Side-chain replacements in a nanobody against a DUF3387 domain-containing protein

The starting design was a nanobody that rested all three of its binding loops, CDR1 to CDR3, against a mostly helical surface of its target, a DUF3387 domain-containing protein. All structures and binding effects described here came from computation rather than measurement.

Target sequence: TLGSAPIKWKPTTHRTSGPNEGGGSAGLERPRLDALTPAWMEEAAAPSKAELAIEGLRTDLLKEATRVTGGNEIRRAQFSERINAVMAKYTNQQLTAAEVIAELVEMAKEVVAEADRGRRFTPPLHDDELMFYDVVAQNEAALDVMGDDVLAQIARDLVATMRRDIKTDWTVREDVKAKLRASIKRLLRKYGYPPDQQPEAIVEVMRQMEAVAPRMAEGQ

Starting nanobody: EVQLVESGGGLVQPGGSLRLSCAASGFTVSIRIMGWFRQAPGQEREFVALIDDSDSLIDYSDSAKGRFTISRDNAKNTVYLQMNSLKPEDTGVYFCAASTTLYLRGGGRRKRYWGQGTQVTVSS

Predicted structure:
Amino acid sequence: TLGSAPIKWKPTTHRTSGPNEGGGSAGLERPRLDALTPAWMEEAAAPSKAELAIEGLRTDLLKEATRVTGGNEIRRAQFSERINAVMAKYTNQQLTAAEVIAELVEMAKEVVAEADRGRRFTPPLHDDELMFYDVVAQNEAALDVMGDDVLAQIARDLVATMRRDIKTDWTVREDVKAKLRASIKRLLRKYGYPPDQQPEAIVEVMRQMEAVAPRMAEGQ
Amino acid sequence: EVQLVESGGGLVQPGGSLRLSCAASGFTVSIRIMGWFRQAPGQEREFVALIDDSDSLIDYSDSAKGRFTISRDNAKNTVYLQMNSLKPEDTGVYFCAASTTLYLRGGGRRKRYWGQGTQVTVSS
Repeated sequence: TLGSAPIKWKPTTHRTSGPNEGGGSAGLERPRLDALTPAWMEEAAAPSKAELAIEGLRTDLLKEATRVTGGNEIRRAQFSERINAVMAKYTNQQLTAAEVIAELVEMAKEVVAEADRGRRFTPPLHDDELMFYDVVAQNEAALDVMGDDVLAQIARDLVATMRRDIKTDWTVREDVKAKLRASIKRLLRKYGYPPDQQPEAIVEVMRQMEAVAPRMAEGQ
Repeated sequence: EVQLVESGGGLVQPGGSLRLSCAASGFTVSIRIMGWFRQAPGQEREFVALIDDSDSLIDYSDSAKGRFTISRDNAKNTVYLQMNSLKPEDTGVYFCAASTTLYLRGGGRRKRYWGQGTQVTVSS
């Protein structure tokens, strides 16, 4: 009910690696996520079609968002929680079917563009760095005060720290965890990250490091 | 309406123990982090302890480490703080904190919510 359970996906009708259109059973064909037009949106919002269209769009969005975000836990959560909130507003009659479809279509544009998001930075953020950027940038006060460039540099430094300090099985080794936590704290202080936000940021950074650590250990 | 309701505060002698509880209700998205901050009169609110939704990532302030234990019941959306070996400097109002992701175009942002606070007084 609060959305704490992980989303599990089983590929049962997967046909390609990109977004898929659904079959035309009972009416409206569902276009690819990169081909959702205003004409389609208007027809999909019709009372006889809206429920199926909304459920299909929600399902396609969740599947594609999971695929494009990979191991970026923060970004995946951002998409899934945004989808869930829109659906809750629809269920509670706070949004019309047309408004829900419009919100989901806007999210589809972001999902389609996700693979290129790191390239907007100079130098570009690699996928690992982008994951940590998302962690530190989700704090609005930090983003407002420090700006994207400083937060991106924090992310680069966090990846460097992780690559240097992470050992096999570090998630159960309290001495390694303590050193890593101290390093993260020093780094946030070095760049002037808001002090009242540092404890929460440290927890979120550690969580993201746990999520990515198996892949990093293999690459050492 | 989103609510965080603390309980368990009170008056205790130095060396004593208290257990604080904070129940969250009204949230429509998962609560990623819960925890406790405290504020003595005339001072800024300070961090005490945080716990994530997996119960595996816990952090304490230097003053809490070794004496306080944070725990969480996700089924009840409740966080607890067991405070042992209490000292007069632990006196203050203890606020529950909960953090979620808010929806924004271009992604979500973390939002922190606060309870009303519960008074802890350690008399010397």

Residues are numbered sequentially along each chain, not by an antibody scheme. The nanobody's Ile33, Phe47 and Leu50 together covered target Pro199, Glu200, Val203 and Glu204. Around them, binder Asp52 and Asp53 paired with target Arg207, and binder Arg32 with target Glu204. CDR3 directed Ser99, Arg110 and Arg112 at target Glu200 and also reached the helix carrying target Gln78 and Glu81. Each step was compared with the reference, the best design up to that point.

The first replacement, L57E in CDR2, made predicted binding much stronger. Leucine had lain against target Met206, Arg207 and Glu210. Glutamate still touched the first two and added salt bridges to target Lys177 and Arg181, which probably outweighed its closeness to the like-charged Glu210. This variant became the reference.

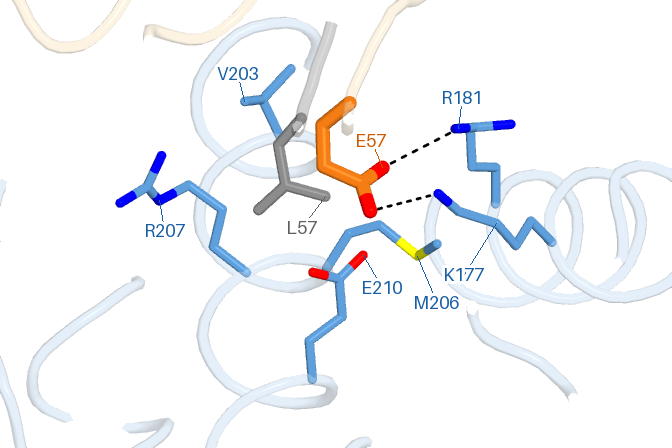
L57E, with the old side chain in gray, the new one in orange and target residues, including Lys177, Arg181 and Met206, in blue. Dashes in these pictures mark polar contacts in a single prediction; only those that persist from model to model count as bonds in the text.

With L50T, also in CDR2, predicted binding was greatly reduced. Leucine had fitted against target Pro199, Glu200 and Val203. The variant could not be placed reliably, so its contacts are unknown, but a smaller, more polar threonine would plausibly cover this patch poorly. Leu50 stayed.

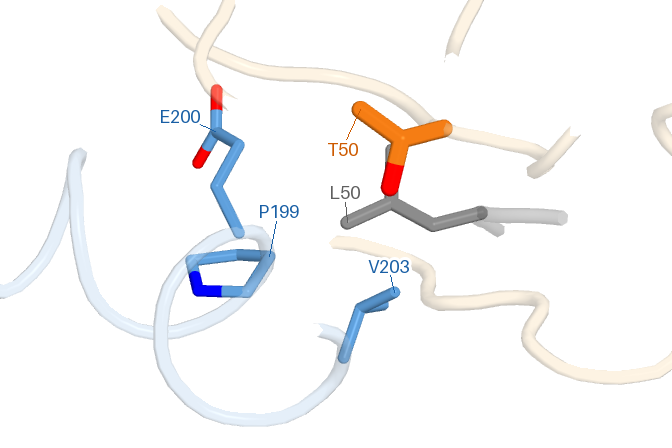
L50T beside target Pro199, Glu200 and Val203.

The CDR3 variant R109S was predicted to bind far worse. In the reference, the arginine lay against target Glu140 and formed a salt bridge with it. No dependable model of the new complex emerged, so the loss of that charge pair is only a possible explanation. Arg109 was retained.

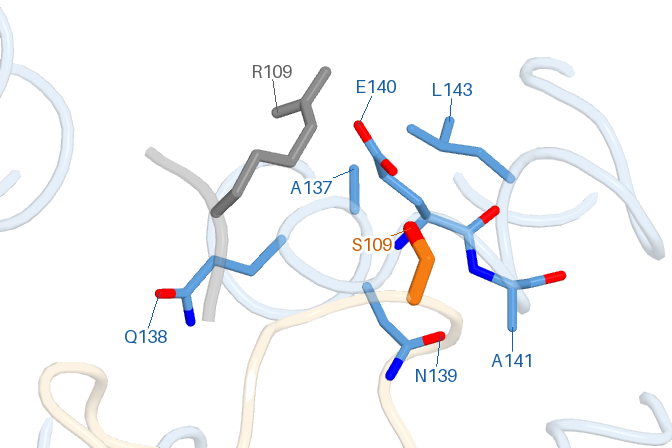
R109S laid onto the earlier design's pose, near target Gln138, Asn139 and Glu140.

Next came E57D, and predicted binding was much weaker. Aspartate carries the same charge as glutamate on a chain one carbon shorter. It lost the salt bridges to target Lys177 and Arg181 and the packing against Met206 and Arg207, yet remained near the negative Glu210. Charge without reach was apparently of little use, and Glu57 was kept.

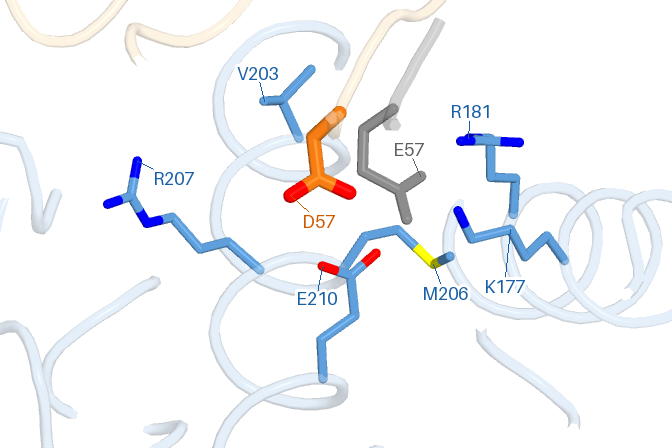
E57D among target Lys177, Arg181, Met206, Arg207 and Glu210.

E57A, at the same position, sharply reduced predicted binding. Of glutamate's partners on the target, alanine touched only Arg207. Removing the possible repulsion from target Glu210 seemingly did not repay the lost salt bridges and packing, so the reference stood.

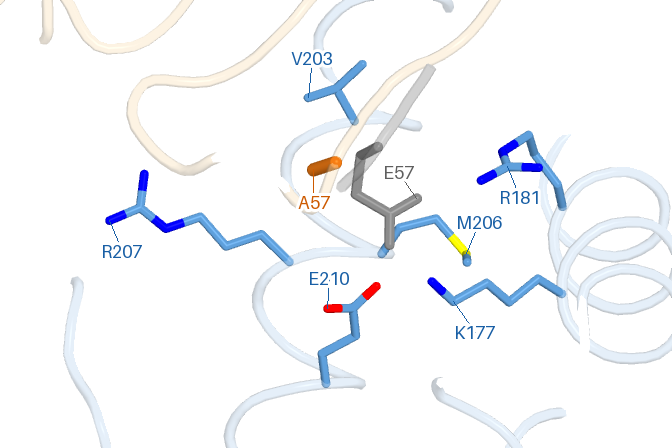
E57A with target Lys177, Arg181, Met206 and Arg207.

The following step combined V29G in CDR1 with T101I in CDR3, and predicted binding improved. Val29 had no consistent target contact in the reference, and glycine only grazed target Glu81. At position 101, threonine's hydrogen bond to target Gln138 gave way to isoleucine packing against target Gln78. Neither replacement was tried alone, so the gain cannot be assigned to either. Both were carried forward.

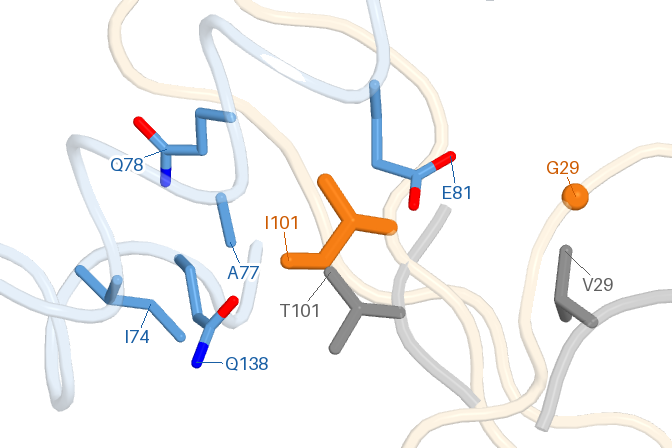
V29G and T101I with target Gln78, Glu81 and Gln138.

Adding G108A in CDR3 gave stronger predicted binding. Glycine had brushed target Gln78 and Gln138, and alanine extended these light contacts to Ile74 and Ala137. Elsewhere, binder Tyr103 gained packing against target Ala77 and Glu81, as did binder Arg32 against target Glu204, while binder Ile101 lost its contact with Gln78. Alanine restricts the backbone more than glycine does and may have settled the loop. This design became the reference.

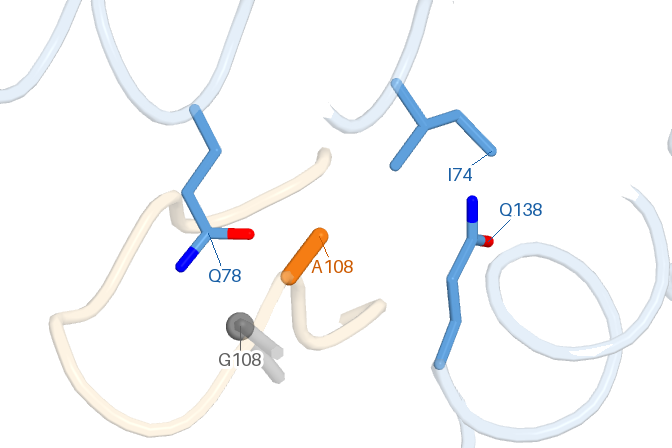
G108A near target Ile74, Gln78 and Gln138.

After S99R in CDR3, the nanobody was predicted to bind much worse. Serine had made a hydrogen bond to target Glu200, whereas arginine formed a salt bridge with it and a hydrogen bond to target Gln197. Further along the loop, Ile101 gained a contact with target Ala77, but Tyr103 lost its packing against target Ala77 and Gln78, and Leu104 lost a backbone hydrogen bond to Gln78. The bulky side chain probably displaced the loop, a reminder to look beyond the replaced residue. Ser99 remained.

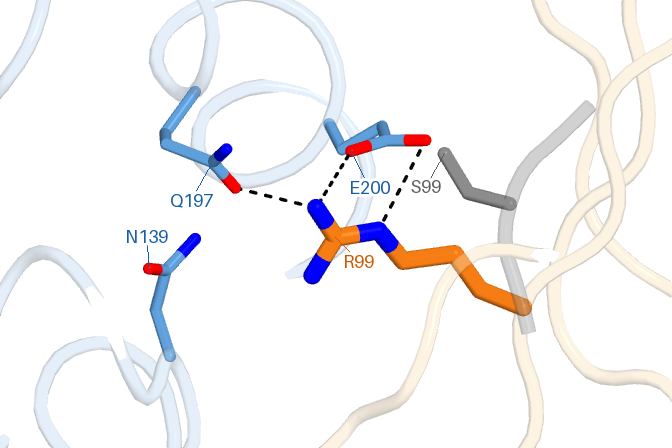
S99R with target Asn139, Gln197 and Glu200.

E57M left predicted binding essentially unchanged. Methionine gave up both of glutamate's salt bridges but still lay against target Met206, Arg207 and Glu210, and it also reached target Trp170. Taken with leucine, aspartate and alanine, this suggests that position 57 needed a long, unbranched side chain, which could contribute through either charge pairing or wider packing. The reference kept Glu57.

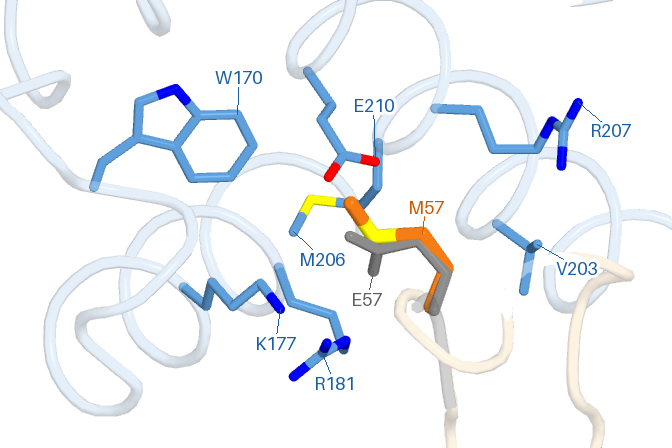
E57M among target Trp170, Lys177, Arg181, Met206, Arg207 and Glu210.

For D59G in CDR2, predicted binding was about the same. Aspartate had touched target Arg181, whereas glycine made no lasting contact, and binder Leu50 and Glu57 shed some packing. Asp59 may have mattered little because Glu57 already supplied Arg181 with an opposite charge. The replacement was not adopted.

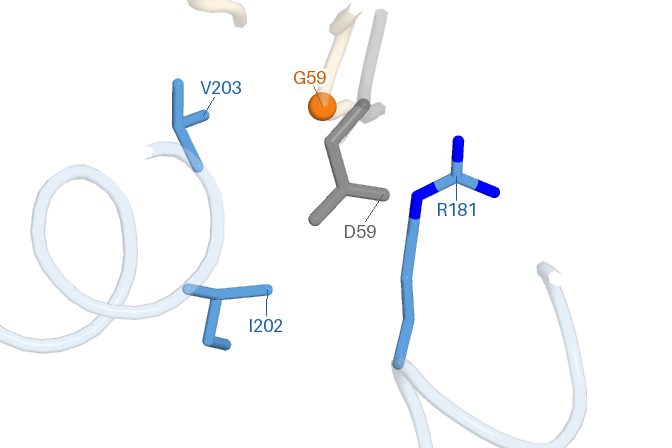
D59G beside target Arg181, Ile202 and Val203.

S99K made predicted binding far weaker. It removed the serine that hydrogen-bonded to target Glu200, and the variant's placement was too uncertain to read new contacts from. Since lysine and arginine both fared badly beside an acidic partner, size probably counted for more than charge here. Serine again stayed.

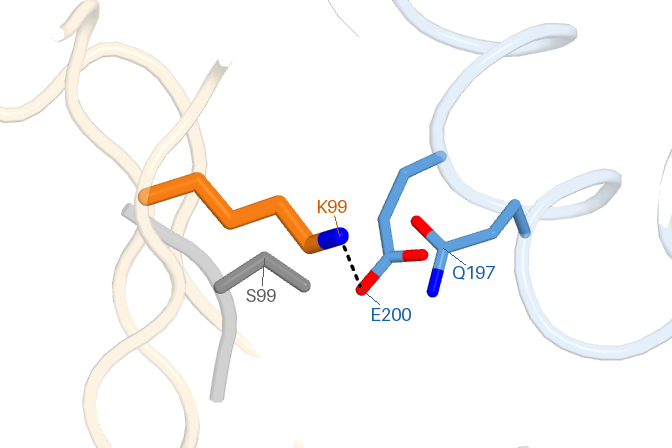
S99K near target Gln197 and Glu200.

Predicted binding was reduced by Y103S in CDR3. The tyrosine had spanned target Ala77, Gln78 and Glu81, while serine touched only Arg82. Among other shifts, binder Arg110 gained packing against target Gln138 but lost its salt bridge to Glu200. The broad ring likely both covered the helix and helped to position the loop, and it was retained.

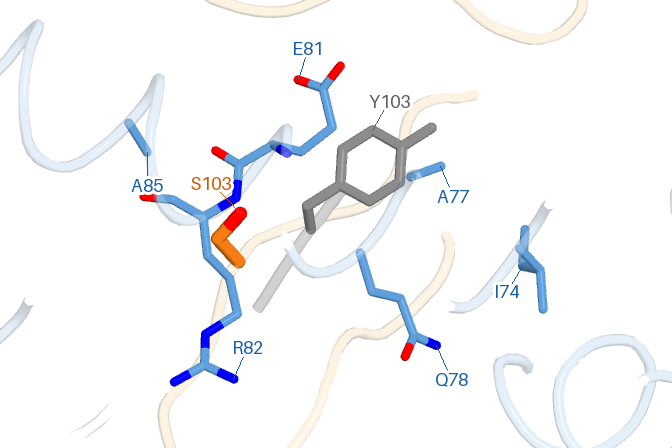
Y103S with target Ala77, Gln78, Glu81 and Arg82.

A variant carrying both D52W and S56Y in CDR2 was predicted to bind far worse. Tryptophan traded aspartate's salt bridge with target Arg207 for packing against Glu200, Val203 and Glu204 and a hydrogen bond to Glu204. Ser56 had skimmed target Lys177 and Glu210, but tyrosine found no regular partner. Binder Ile33 lost contact with target Val203 and Glu204, perhaps crowded out by the tryptophan, though the two effects cannot be separated. Neither replacement was kept.

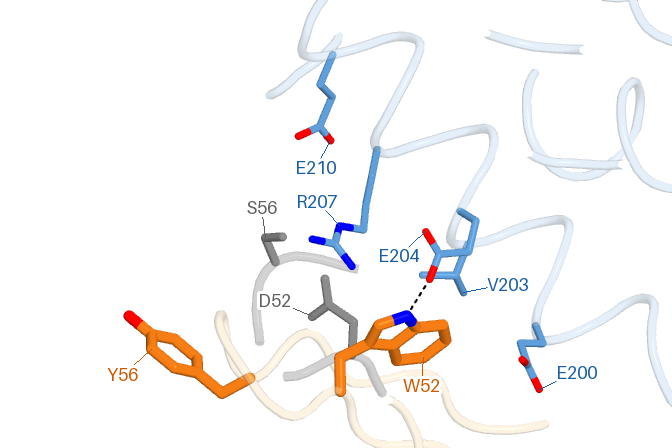
D52W and S56Y with target Glu200, Val203, Glu204, Arg207 and Glu210.

With R32Y in CDR1, predicted binding was weaker. Arginine had formed a salt bridge with target Glu204, despite lying against the positive Arg207. Tyrosine still touched Glu204 but offered a hydrogen bond in place of the charge pair. Binder Arg110 switched its salt bridge from target Glu200 to Glu204, and binder Arg112 lost packing against Glu200, suggesting a disturbance of the wider charge network. Arg32 stayed.

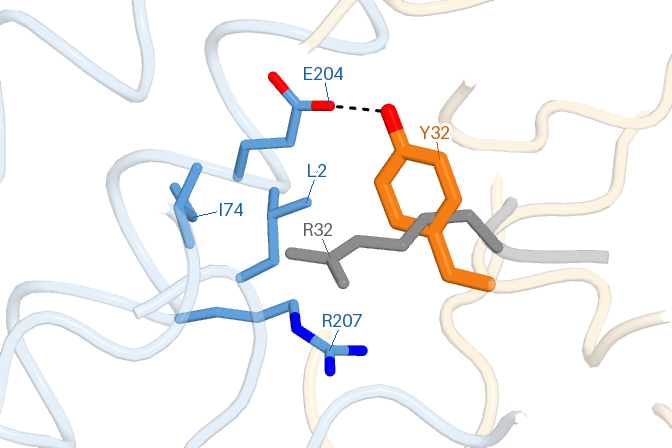
R32Y beside target Glu204 and Arg207.

The best design overall carried V29G, L57E, T101I and G108A. It was predicted to bind far better than the starting nanobody, and its interface was modelled with confidence.

Final nanobody: EVQLVESGGGLVQPGGSLRLSCAASGFTGSIRIMGWFRQAPGQEREFVALIDDSDSEIDYSDSAKGRFTISRDNAKNTVYLQMNSLKPEDTGVYFCAASTILYLRGGARRKRYWGQGTQVTVSS

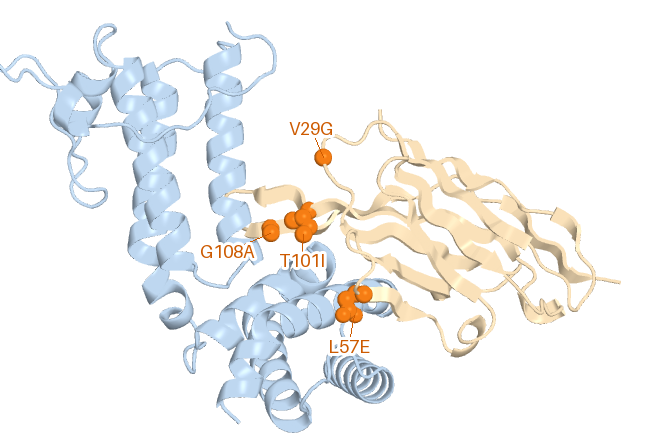
The whole final complex, with the target in pale blue, the binder in pale orange and the side chains that differ from the start as orange spheres.

Against this target, the predictions favor a hydrophobic center of binder Ile33, Phe47 and Leu50 over target Pro199 and Val203, surrounded by complementary charges. In the best design, binder Asp52 and Asp53 faced target Arg207, binder Arg32 faced Glu204, and binder Arg110 and Arg112 faced Glu200. The predictions also favor a long glutamate or methionine at binder position 57, a small serine at 99, a broad tyrosine at 103, alanine over glycine at 108 and arginine over serine at 109. Gly29 and Ile101 are supported only as a pair, while the side chain at 59 appeared dispensable. The changes to avoid, on this computed evidence, are short or branched residues at 57, long basic ones at 99, small polar ones at 50 or 103, tyrosine at 32, and large aromatics placed together at 52 and 56.